Client: What is the target, and where does the binder sit?

Consultant: It is a bacterial PIN domain-containing protein. The site is a mostly helical surface that mixes hydrophobic side chains with polar and charged ones.

Client: Here is the target sequence: MSYIVNKIFIDTNILVYALDNRDNDKMNKARNILRKVIYENKPVISTQVINEFYVAATKKLNIDKTLIKTIVHNFKNMEIITSDLQLTENAINISIESQISFWDSLIIAAAEKANCKLIIYEDLNSGQKYQEISLINPFQQEI

And here is the starting design, a 63-residue minibinder: MKKKLKKKYKKIDKELDKKLEKVAKEAKAKGFSDTDIYALIFAVIMRFLFVQVKKAYKEVKKQ

Predicted complex (target, then binder):
Amino acid sequence: MSYIVNKIFIDTNILVYALDNRDNDKMNKARNILRKVIYENKPVISTQVINEFYVAATKKLNIDKTLIKTIVHNFKNMEIITSDLQLTENAINISIESQISFWDSLIIAAAEKANCKLIIYEDLNSGQKYQEISLINPFQQEI
Amino acid sequence: MKKKLKKKYKKIDKELDKKLEKVAKEAKAKGFSDTDIYALIFAVIMRFLFVQVKKAYKEVKKQ
């Protein structure tokens, strides 16, 4: 079996937890999840994820903006899906078809555009599959 | 390829631990807040891992 086989889409909350010193257990788990994805897979994010991460890190966690800028710059090593009208229209269709929130549909649309097999995503509906893509809560299930 | 990469990853993990210990000590000595130290550590982890994983793939491919 090949060592790098699948693209994995990473949700905003996984990245934010990796910086959140208010819950060291979850922070360390998120860092280990990210390490495993980087070692064994190809990480994917979107510009929406990056924007949400910046706001959460600077406003919620009160981390220095210059340090967050440095972290954001390193996201260039991941595949980044840029939001555009076609992505939004695809997300609208997914939201209607699957009866899920628009914001979750945007994540699925971005992962679909990148040809991801897996979305790592913290929610109550872990194990769901949309557009042939599995949604896994990596805090509850090994990836 | 998988066994060779896992061997390199163990080496990368050991080297990362050394680097993080040094970075944390230096940042604390310079008066960085705990919050900013955690962010700095994360930045170092991400940068180091991407660089070293890419290097490891190139080395394994050459063999």

How are the candidates judged?

Consultant: Structures and binding changes alike come from a model's prediction of each interface, not from measurement. Each candidate is compared with the working design, meaning the best one so far.

Client: What does R to K at position 47 do?

Consultant: Computed binding stays about level, so the mutation is dropped. Both side chains are positive, and from this spot on the binder's second helix either one only grazes target N74.

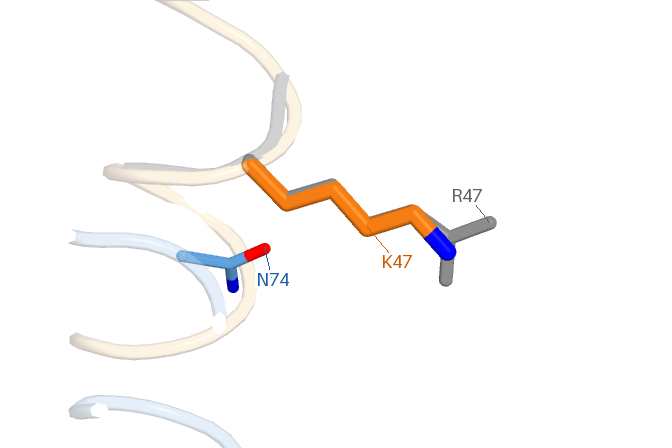
R to K at position 47 near target N74, with the old side chain gray, the new one orange and target residues blue. Only one of the repeated predictions is pictured each time, with dashes for its possible hydrogen bonds; a bond that most other predictions lack is treated as absent in the text.

Client: And L to Y at position 49?

Consultant: That comes out behind in the prediction and is set aside. Tyrosine rests against target R35, I38 and Y39, as leucine does. However, on the binder's first helix, Y9 loses its hydrogen bond to the backbone of target Y39, and binder I12 and D13 stop packing against that residue. The larger ring may crowd them away.

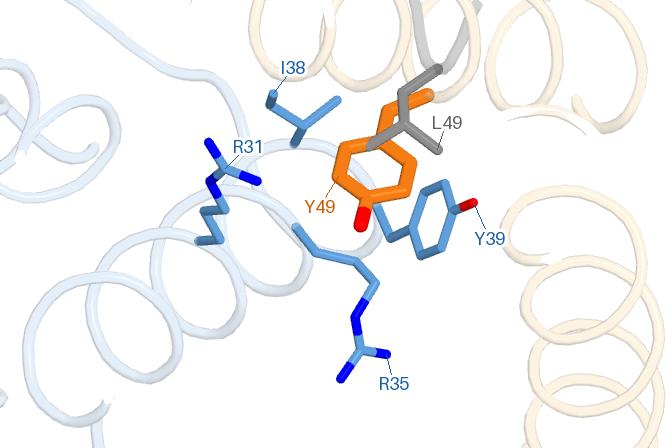
L to Y at position 49, with target R31, R35, I38 and Y39.

Client: What about D to E at position 34?

Consultant: The prediction hardly moves, and D stays. Glutamate offers the same charge with a longer reach, yet like aspartate it only brushes target N21.

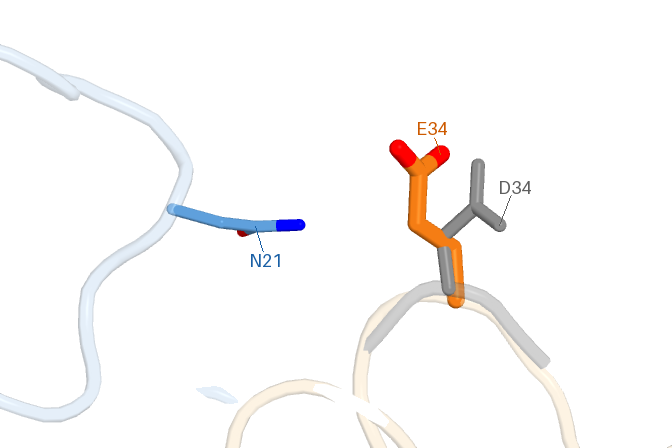
D to E at position 34, with target N21.

Client: How does Y to H at position 57 fare?

Consultant: It is predicted to bind about as tightly and is not kept. Tyrosine leans on target I4, whereas histidine hydrogen-bonds to the backbone of target Y39, apparently an even trade.

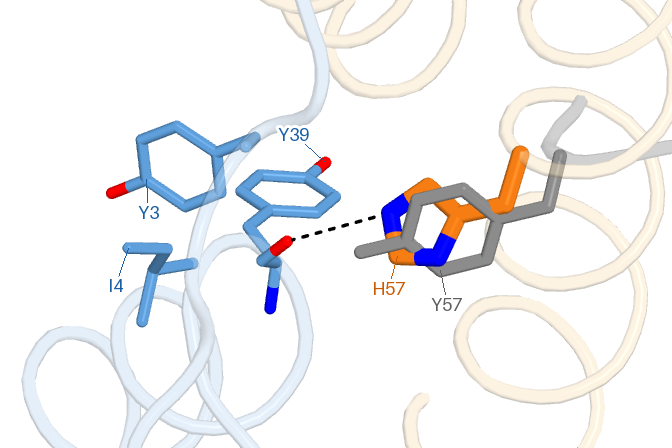
Y to H at position 57, with target Y3, I4 and Y39.

Client: Suppose F to M at position 42 comes with R to K at position 47?

Consultant: Computed binding goes down, so neither is kept. Binder F42 nestles among target A18, L19, R31, L34 and I71. The slimmer methionine misses R31 and L34, and neighboring packing shifts. Since the lysine is neutral alone and still only grazes target N74, losing the ring is the likely cause.

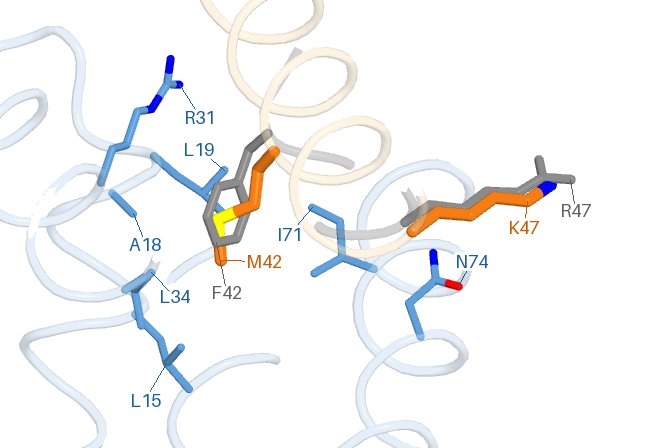
F to M at position 42 and R to K at position 47, with target residues including A18, L19, R31, L34, I71 and N74.

Client: What about K to V at position 6 with I to F at position 12?

Consultant: That candidate falls far behind in the prediction and is discarded. In the working design, binder K6 has no lasting target contact, while I12 lies against target Y39. The mutated binder cannot be placed reliably, so contacts cannot explain the drop or single out either mutation.

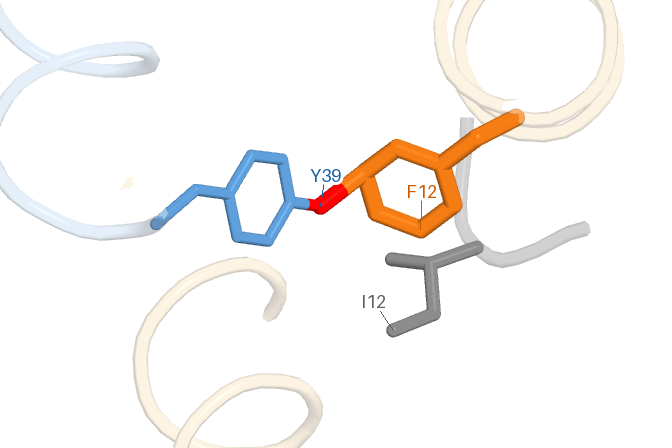
I to F at position 12, with target Y39.

Client: And F to N at position 42 with L to R at position 49?

Consultant: It is predicted to bind far more weakly and is also discarded. Its position on the target is uncertain. Polar groups probably suit neither the hydrophobic pocket around binder F42 nor the patch under binder L49, but their effects cannot be separated here.

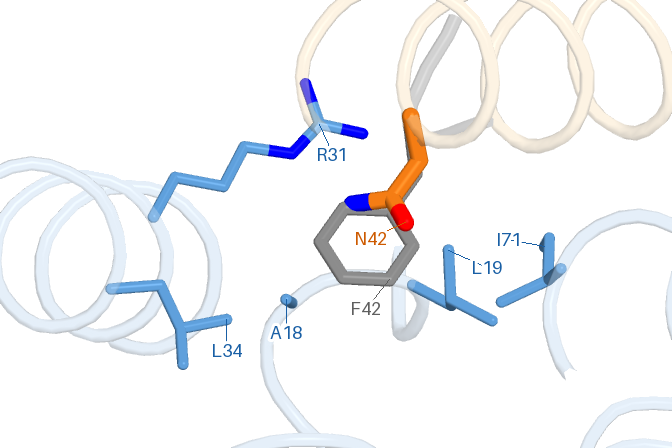
F to N at position 42, with target A18, L19, R31, L34 and I71.

Client: What happens with I to S at position 41?

Consultant: Computed binding goes up, and S41 enters the working design. Isoleucine scarcely reaches target R31, whereas serine forms a hydrogen bond with it. A small hydroxyl seems a better neighbor for arginine's charged end than a branched hydrocarbon.

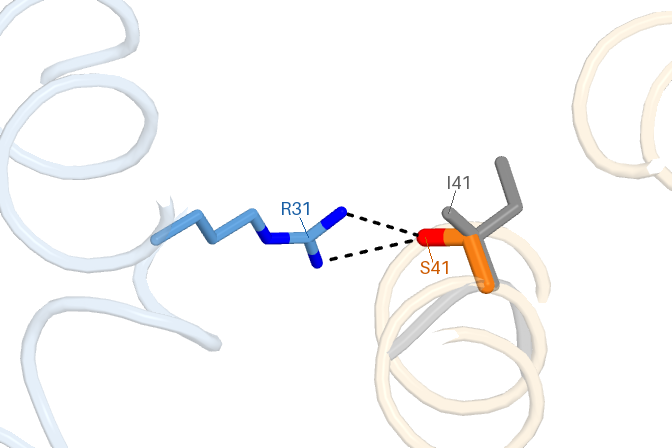
I to S at position 41, with target R31.

Client: How about K to R at position 2?

Consultant: Predicted binding is essentially unchanged, so K stays. Near the binder's tip, lysine rests on target Y3, while arginine keeps the charge and just skims target I4. That contact appears to matter little.

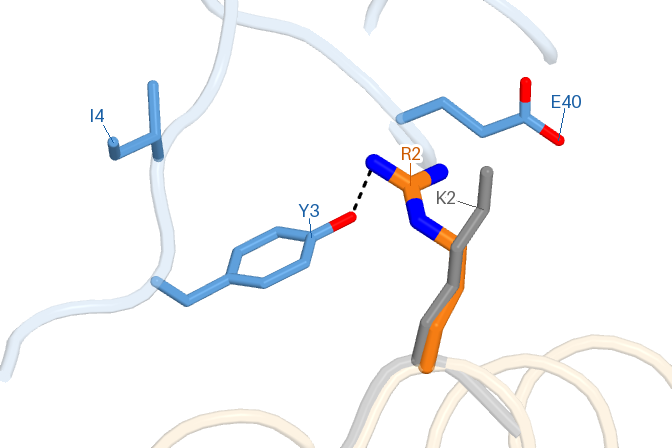
K to R at position 2, with target Y3, I4 and E40.

Client: And Y to N at position 9?

Consultant: This one comes out behind in the prediction, so tyrosine remains. Asparagine still touches target Y39 but loses the hydrogen bond to its backbone, probably because it is too short. New packing between binder V53 and target I38 does not make up the difference.

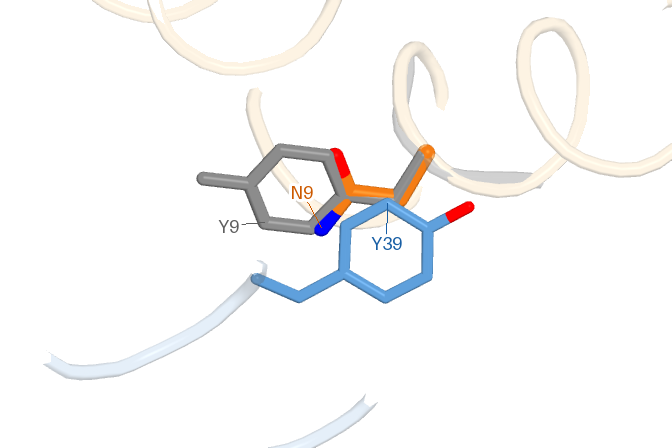
Y to N at position 9, with target Y39.

Client: What of M to L at position 46 with Y to K at position 57?

Consultant: The pair is predicted to bind more tightly, and both join the working design. Binder position 46 shifts from target I38 to N74 and F75, where branched leucine may fit more snugly. Position 57 gives up packing on target Y3 for glancing contact with I38, Y39 and N41. Binder V53 also gains target I38, while binder A43 loses target I71. Neither mutation appears alone, so the credit belongs to the pair.

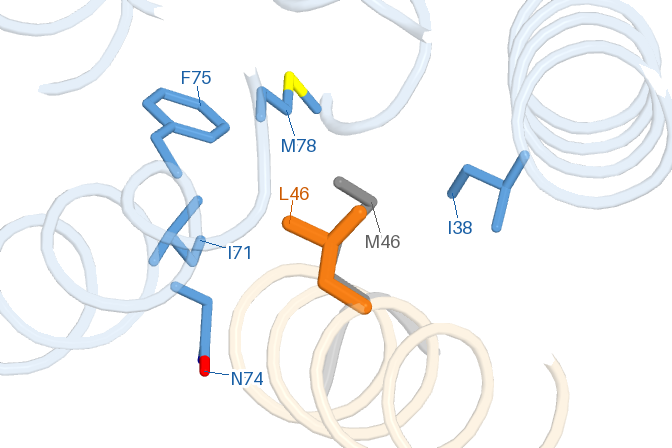
M to L at position 46, with target I38, I71, N74, F75 and M78.

Client: What does D to A at position 36 do?

Consultant: Computed binding holds steady, and D is retained. Alanine gives up a hydrogen bond to the backbone of target D64 and most of the contact with target L67, which suggests that these contribute little.

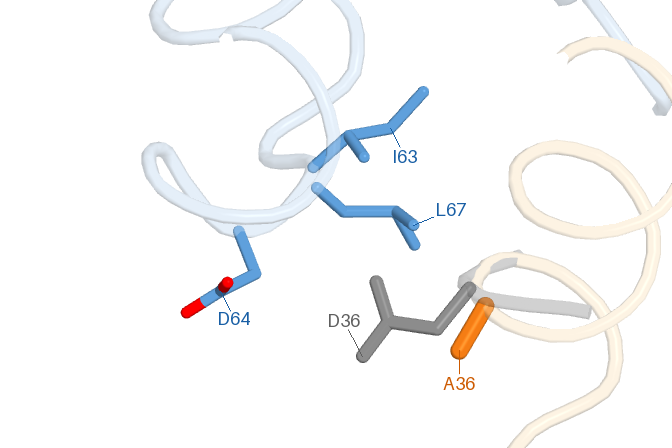
D to A at position 36, with target I63, D64 and L67.

Client: And I to F at position 45?

Consultant: It comes out ahead in the prediction and becomes the working design. Both side chains lie against target R31, but a flat aromatic ring may offer arginine a broader surface and attract its positive charge. Other gains could contribute: binder D13 packs against target R35, binder Y38 hydrogen-bonds to target N24, and the backbone of binder Y9 bonds to target Y39.

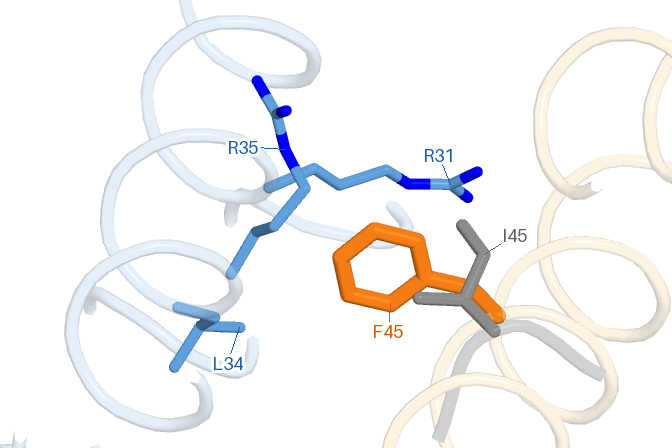
I to F at position 45, with target R31, L34 and R35.

Client: How does V to T at position 53 fare?

Consultant: The prediction is about even, so valine stays. Threonine has a similar shape and covers the same target residues, I38 and Y39. Target Y39 gains a hydrogen bond from binder K57 and loses the one with the backbone of binder Y9.

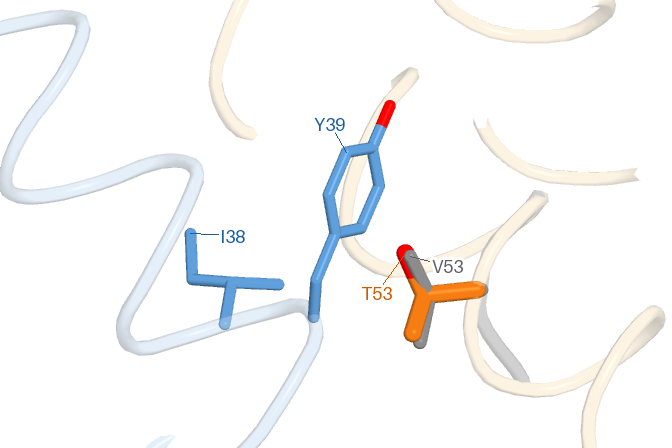
V to T at position 53, with target I38 and Y39.

Client: What about Y to F at position 9 with F to M at position 50?

Consultant: Computed binding goes down, and neither is adopted. Without its hydroxyl, binder position 9 cannot bond to the backbone of target Y39. Methionine keeps the ring's contacts with target I38, P43, N77 and M78, though perhaps less snugly. Some packing on target R35 and N74 disappears, and new hydrogen bonds from binder K57 to the target backbone do not compensate. The missing hydroxyl fits the earlier asparagine result, but either mutation could be responsible.

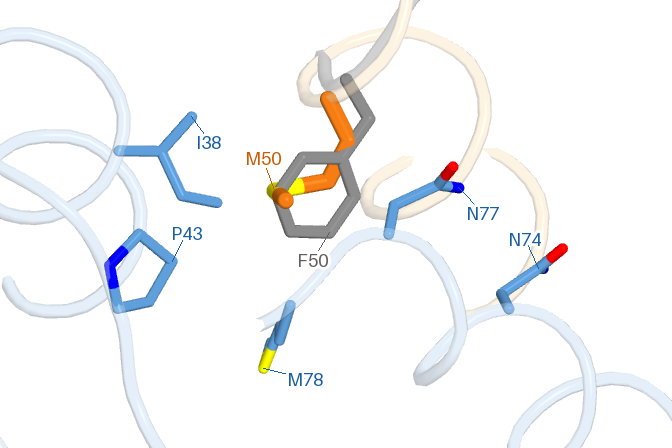
F to M at position 50, with target I38, P43, N74, N77 and M78.

Client: And F to G at position 42?

Consultant: That is predicted to bind far more weakly, so F42 stays in the binder. Glycine has no side chain to fill the pocket and only faintly touches target L19 and R31. Binder A43 and F45 pick up some nearby packing, but contacts with target Y39 and D64 are lost, suggesting that the ring helps seat the whole binder.

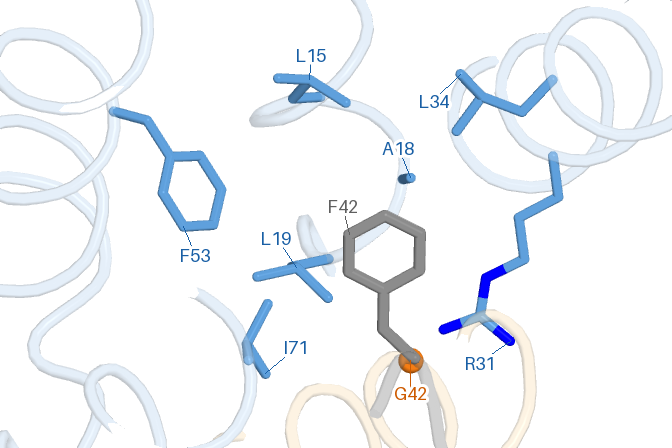
F to G at position 42, with target L15, A18, L19, R31, L34, F53 and I71.

Client: Which design is best overall?

Consultant: The one carrying I to S at position 41, I to F at position 45, M to L at position 46 and Y to K at position 57. It comes out far ahead of the start in the prediction, with a confidently modelled interface.

Its sequence is: MKKKLKKKYKKIDKELDKKLEKVAKEAKAKGFSDTDIYALSFAVFLRFLFVQVKKAKKEVKKQ

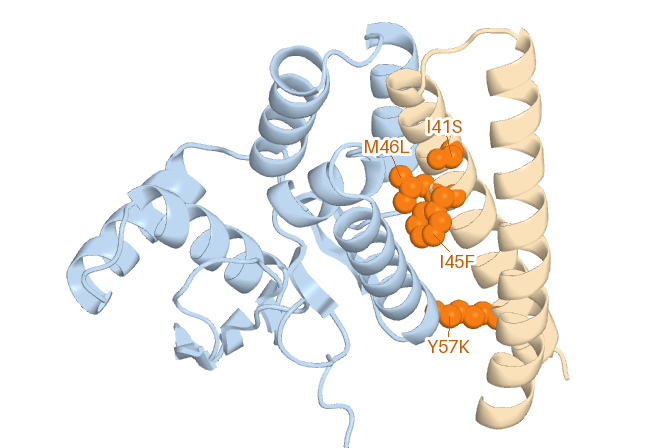
The whole final complex, with the target pale blue, the binder pale orange and side chains that differ from the start as orange spheres.

Client: So what does this target want from a binder?

Consultant: The predictions favor a second helix anchored by phenylalanine at position 42, in the pocket formed by target A18, L19, R31, L34 and I71. Beside target R31, they favor a small hydrogen-bonding residue at binder position 41 and an aromatic ring at 45. Binder L46, L49 and F50 continue the hydrophobic face, although the evidence for L46 and F50 comes from paired mutations. On the first helix, position 9 does best as tyrosine, whose hydroxyl reaches the backbone of target Y39, with binder I12 and D13 alongside.

The predictions argue against shrinking binder position 42, putting a bulky ring at 49 or removing the tyrosine at 9. Positions 2, 34, 36, 47, 53 and 57 tolerate the single mutations tried, so a hydrogen bond gained or lost there need not change computed binding.